Student: The target is a PAAR domain-containing protein from Gammaproteobacteria.

Its sequence is: MKINSQQAEGLMQQYTNEITPEINEAQSQPPYDEELLSLCDDKTRKELEEIKKQHLSRPLAHIFRFAVVGSLTRRGGVIRHASGGATTGGLQVARVGDKVVYADGSESTIISGAGKARIMQGASAAPVGSMLDNGDEIISTPQSCSKLVFREGCELPEGFLTVSGSKH

The starting minibinder is: PRRRRRRRFSEADIIELLFDLISFAVPPAYLNELIEILENEDESLEEILRRLLEKLKEDKKKDKASKRFRVLFDLVNHILGYIREEER

In silico complex, binder last:
Amino acid sequence: MKINSQQAEGLMQQYTNEITPEINEAQSQPPYDEELLSLCDDKTRKELEEIKKQHLSRPLAHIFRFAVVGSLTRRGGVIRHASGGATTGGLQVARVGDKVVYADGSESTIISGAGKARIMQGASAAPVGSMLDNGDEIISTPQSCSKLVFREGCELPEGFLTVSGSKH
Amino acid sequence: PRRRRRRRFSEADIIELLFDLISFAVPPAYLNELIEILENEDESLEEILRRLLEKLKEDKKKDKASKRFRVLFDLVNHILGYIREEER
């Protein structure tokens, strides 16, 4: 059961940081297809195969998808505008300092993000999991591809998704 | 039937592919500068690809992961070639 004040507007497919069987399957394959691979010479194809084997040897530990215009928060807010000047899938990527708008017209401000893992014109990009100044949290995003992927053996950067780690 | 042979990629589709390729090949410590190149709203897709190639060329000279940057360079270069043919 999922209810929010934006039910009539929330027709966009939403994605979270959950590692689903579908994500595991997708991440078990390289992002390039046979067409792109067929354009490469033998040396590049062999090296891609080596990278693929090394890459796929470690299971996923965490993913963090970046929030964009249309991302939703736990208390029913939505990101209507993003100021970083970057897009993914045609949607502007959110960063610390961007606003979340609620059905009653009030706003909150994104105050934590990816830290130095992704900086957009001086402010950290905001993945799903970023905090707002009213205690709310970004919980989903309408794009699936722009994400940070951490495999086992890789620790999260210190301060990732914290207010102190997102200040520069 | 040509609908499968001639796939049309939107600019957003290609940026998405580039993000996935970078994330696949490049260790997280090097992602920020490459992703910043993809985020340039004022440049055409061809300009973005050329700047990305320049950066990858520089990174493969300086970095212990040079094989990964060279491979990514080759993939991006083929994508650029594809775009030039579609634009003709």

Tutor: Every structure and outcome here is a computed prediction, and none comes from measurement.

Student: With the starting binder as the reference, what does F24L do to the interaction?

Tutor: It is predicted to loosen it. F24, in the binder's first helix, nestles among target residues P30, P31, Y32, I51, K52 and H55. With leucine, no reliable pose emerges, perhaps because it cannot span that pocket as a broad ring does. The reference keeps F24.

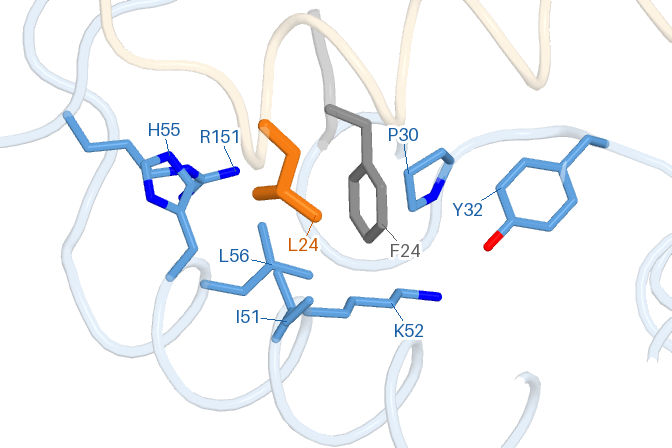
F24L is shown with the old side chain gray, the new one orange, and target residues, including P30, Y32, I51 and H55, blue. Throughout, dashed lines are the polar contacts of just the one model drawn; the description keeps to bonds found in a majority of the models.

Student: Is the binder with P28V weaker or stronger?

Tutor: Stronger, by prediction. P28, in the binder's second helix, has no lasting contact with the target, whereas valine reaches target F150 and P157. Covering that nonpolar patch probably supplies the gain. This mutant becomes the reference.

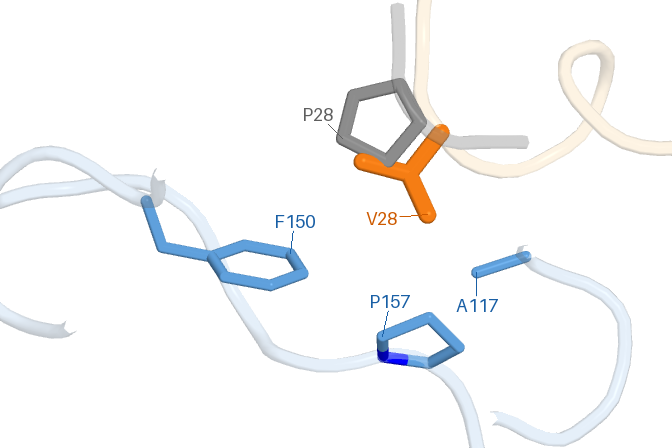
P28V is shown beside target A117, F150 and P157.

Student: So if I introduce I79G, does binding go down?

Tutor: Yes, predicted binding drops sharply. I79, in the binder's fourth helix, rests against target L36, and the mutant has no dependable placement. Glycine removes the side chain and tends to destabilize helices, so either effect could be responsible. I79 stays.

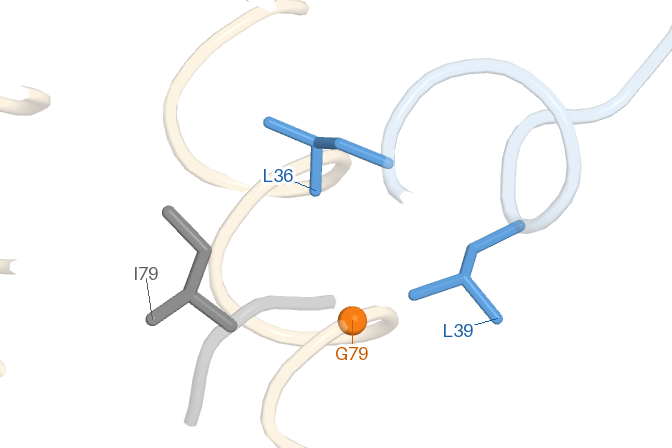
I79G is overlaid on the earlier pose, with target L36 and L39.

Student: What do F24Y, V28I and D74N together do to the interaction?

Tutor: They loosen it greatly in the prediction. Binder Y24 keeps most of the pocket but loses target K52 and L56, both touched by the reference's F24. Binder I28 adds target A117, and binder N74 still hydrogen-bonds to target T44. These modest changes hardly explain so large a loss, and no single edit can be blamed. None is kept.

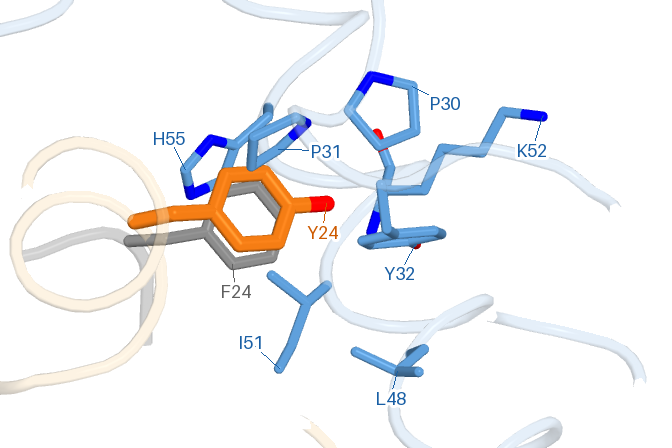
F24Y is shown among target P30, P31, Y32, I51, K52 and H55.

Student: Weaker or stronger with L21F?

Tutor: Much weaker, as modelled. L21, in the binder's first helix, lies against target P31 and Y32. Phenylalanine also reaches target L48, and binder Y82 picks up target L39. However, binder D20 loses target P31, and binder F24 loses target P30 and Y32. The extra bulk seems to displace its neighbors, so L21 remains.

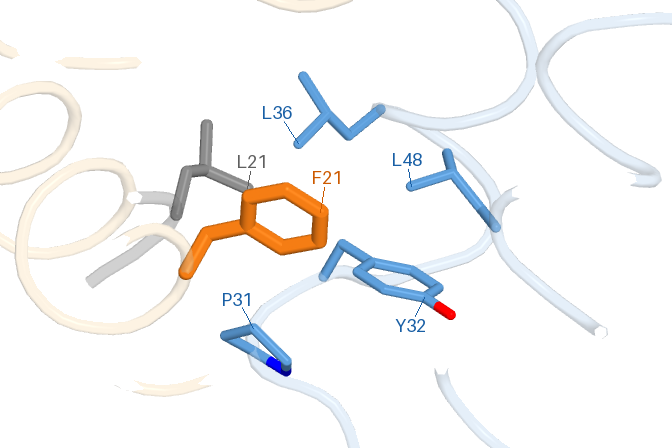
L21F is shown with target P31, Y32, L36 and L48.

Student: If I introduce E39V, does binding go down?

Tutor: Yes, it is expected to fall steeply. E39, in the binder's second helix, touches target A86 and forms a salt bridge with target R118. Valine cannot pair with that positive charge, which may be why the mutant finds no convincing pose. The reference is unchanged.

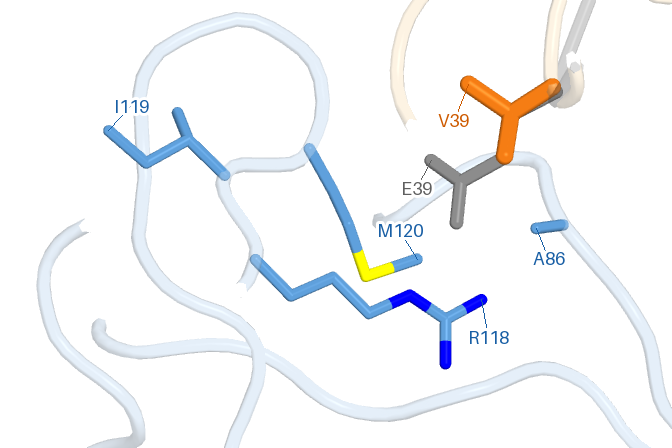
E39V is overlaid on the earlier pose, with target A86, R118, I119 and M120.

Student: What does H78I do to the interaction?

Tutor: Nothing notable; the predicted interaction holds. H78, in the binder's fourth helix, contacts target L39 and C40 and hydrogen-bonds to the L39 backbone. Isoleucine gives up that bond but adds target L36, apparently an even trade. The reference retains histidine.

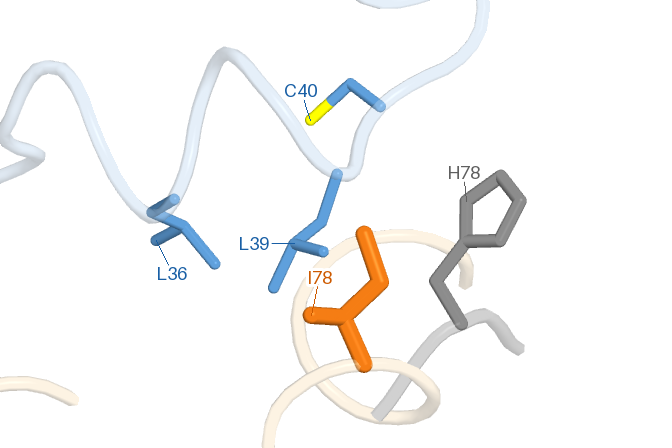
H78I is shown beside target L36, L39 and C40.

Student: Is the binder weaker or stronger with D74N alone?

Tutor: Weaker, by prediction. D74, in the binder's fourth helix, hydrogen-bonds to target T44 despite lying near the similarly negative target D41. Asparagine removes that repulsion, but here it only grazes T44, suggesting that the bond matters more than the charge relief. D74 stays.

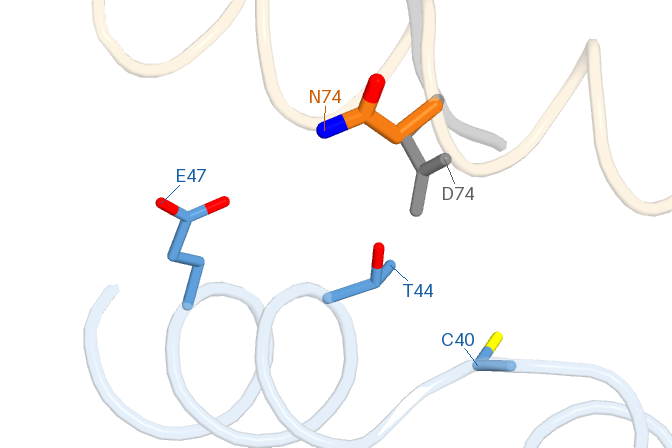
D74N is shown with target C40, T44 and E47.

Student: If I introduce F24L now that the binder has V28, does binding go down?

Tutor: Yes, computed binding drops a long way. Binder F24 spans the pocket from target P30 to L56, and leucine again leaves the pose uncertain. The contacts at binder V28 apparently cannot make up for the missing ring, so the edit is dropped.

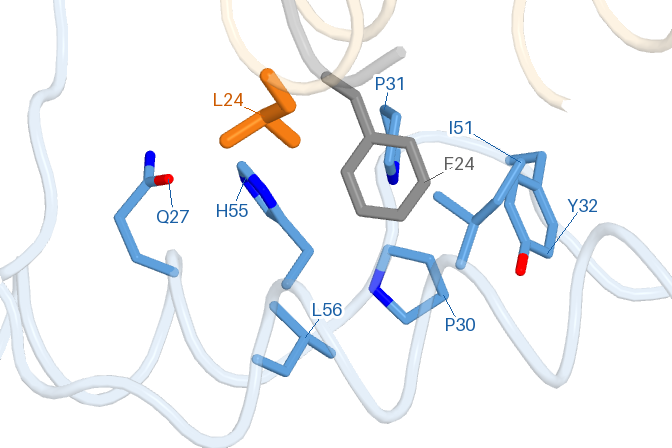
F24L is overlaid on the earlier pose, with target P30, P31, Y32, I51, H55 and L56.

Student: What does L21W do to the interaction?

Tutor: It loosens the modelled interaction. Tryptophan keeps target Y32 and exchanges target P31 for L48 and K52. Contacts appear elsewhere, including a backbone hydrogen bond from binder F24 to target H55, but F24 loses target P30, Y32 and I51. As with phenylalanine, a large ring here seems to crowd F24. The reference keeps L21.

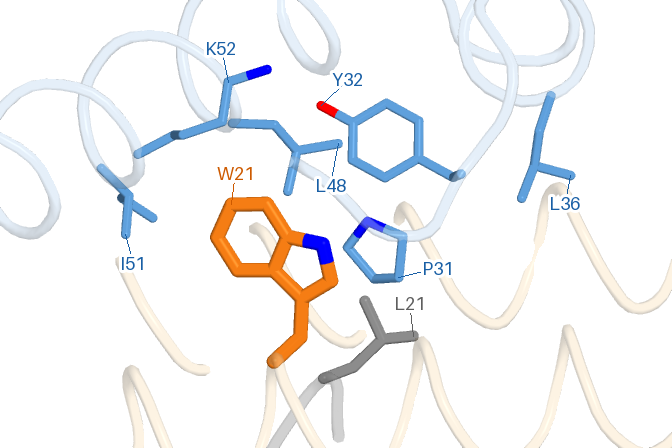
L21W is shown among target P31, Y32, L48, I51 and K52.

Student: Weaker or stronger with N32W?

Tutor: Far weaker, in the prediction. N32, in the binder's second helix, hydrogen-bonds to the backbone of target I119. Tryptophan leans on target R118 instead, and the binder shifts. New contacts form around target L36 and L39, but binder E39, D74 and L75 lose contacts with target A86, T44 and L36, respectively. The ring is probably too bulky for this site, and it is not kept.

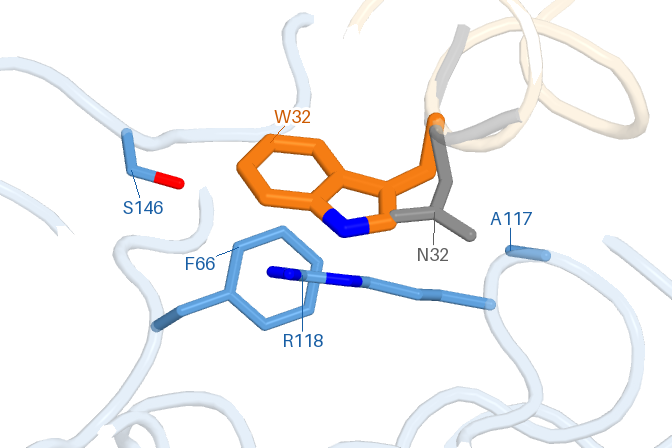
N32W is shown with the old binder overlaid on the new pose, near target F66, A117, R118 and S146.

Student: If I introduce F24M, V28L and L75M, does binding go down?

Tutor: Yes, predicted binding drops. Binder M24 loses target P30, I51 and L56, binder L28 keeps target F150 and P157, and M75, in the binder's fourth helix, swaps target L36 for C40. The pose moves, and binder N32 lets go of target I119. Losing the ring may contribute, but the edits cannot be separated. The reference stands.

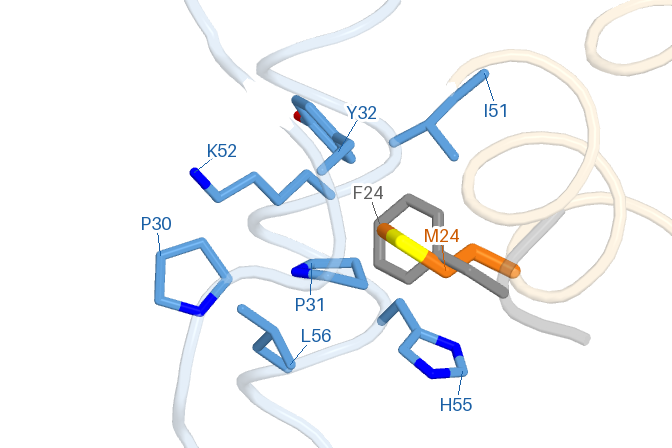
F24M is shown among target P30, P31, Y32, I51, K52 and H55.

Student: What does V71I do to the interaction?

Tutor: It is expected to loosen it. V71, in the binder's fourth helix, fits against target E47, L48 and I51. Isoleucine is larger yet loses I51, which suggests that shape matters more here than added nonpolar surface. V71 remains.

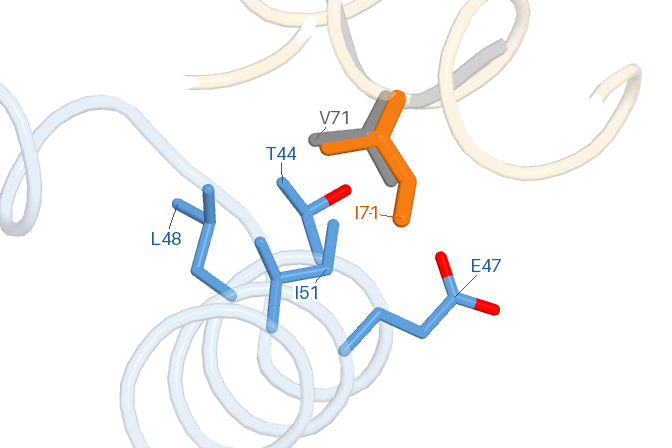
V71I is shown beside target T44, E47, L48 and I51.

Student: Is the binder with N32S weaker or stronger?

Tutor: Stronger, as computed. Serine keeps the hydrogen bond to the target's I119 backbone without asparagine's packing there. Binder F24 gains a backbone hydrogen bond to target H55, while binder H78 loses target C40. A smaller polar residue may let the binder settle more comfortably. This mutant is the new reference.

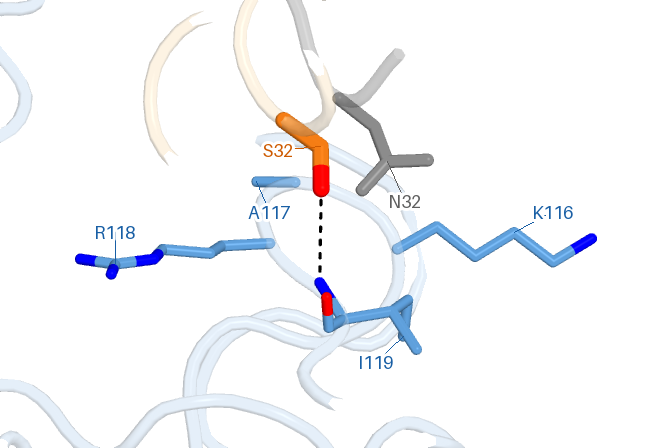
N32S is shown with target K116, A117, R118 and I119.

Student: So if I introduce E36N, E41P and H78I, does binding go down?

Tutor: No, predicted binding goes up. E36, in the binder's second helix, has no stable partner, whereas asparagine hydrogen-bonds to target R118 and the I119 backbone. In a binder loop, E41 bonds to target T87, G89 and G90, while proline instead lies against target G85, A86 and T87. Binder I78 trades a hydrogen bond for packing across target L36, L39 and C40. Elsewhere, binder F19 gains target K147, and binder F24 loses its backbone bond.

H78I alone is neutral in an earlier reference, which hints at the other two edits, but neither is isolated. All three enter the reference.

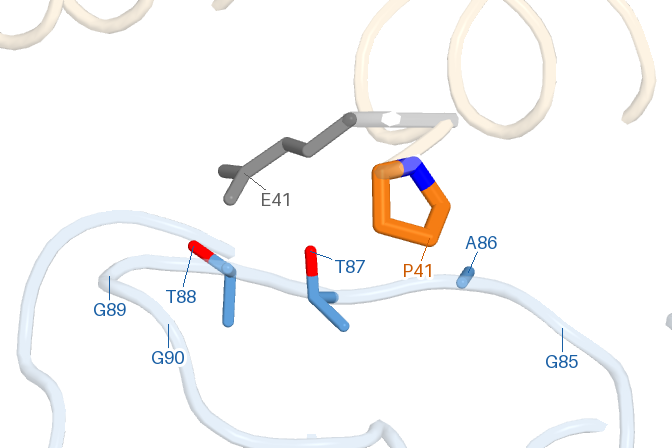
E41P is shown beside target G85, A86, T87, G89 and G90.

Student: What does F24Y alone do to the interaction?

Tutor: Nothing notable; the modelled interaction holds. Tyrosine retains target P30, P31, Y32, I51 and H55, though it loses K52, and binder R70 stops packing against target K43. The pocket seems to accept either aromatic ring. The reference keeps F24.

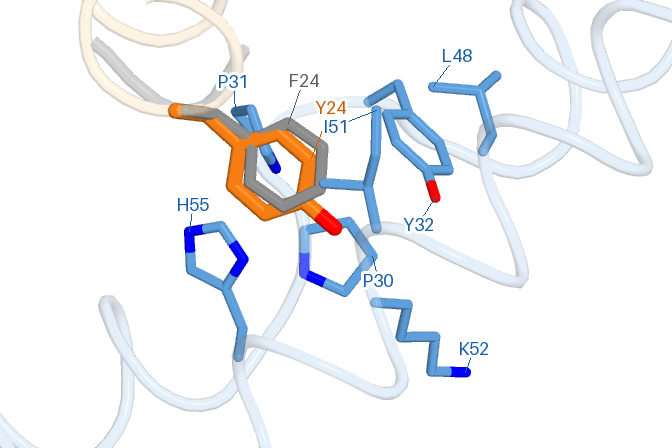
F24Y is shown with target P30, P31, Y32, I51, K52 and H55.

Student: Which design is best overall?

Tutor: The one carrying P28V, N32S, E36N, E41P and H78I. It is predicted to be far better than the start, with a confidently modelled interface.

Its sequence is: PRRRRRRRFSEADIIELLFDLISFAVPVAYLSELINILENPDESLEEILRRLLEKLKEDKKKDKASKRFRVLFDLVNIILGYIREEER

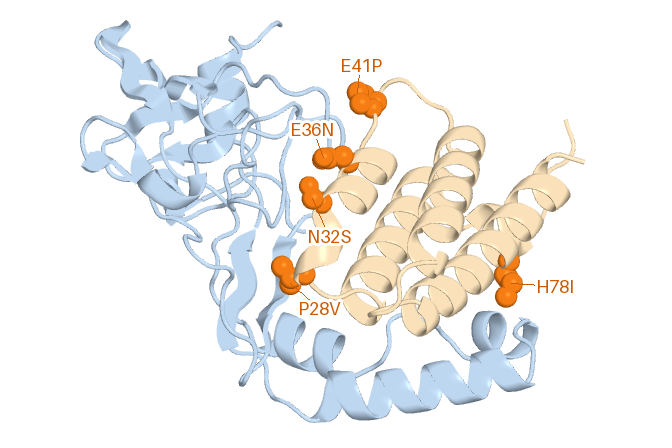
The whole final complex is shown with the target pale blue, the binder pale orange, and side chains that differ from the start as orange spheres.

Student: What does this target want from a binder?

Tutor: In the binder's first helix, the predictions favor phenylalanine or tyrosine at 24, filling the pocket around target Y32 and I51, with leucine beside it at 21.

In the second helix, they favor valine at 28 against target F150, a small hydrogen-bonding residue at 32 for the target's I119 backbone, and glutamate at 39 for target R118. Binder N36 and P41 are favored as part of a group of edits.

In the fourth helix, they favor valine at 71, aspartate at 74 for target T44, and nonpolar side chains at 75 and 79 near target L36. Position 78 accepts histidine or isoleucine.

They argue against losing the binder's ring at 24, its acids at 39 and 74, or its side chain at 79, and against extra bulk at 21, 32 or 71, even where that bulk brings new contacts.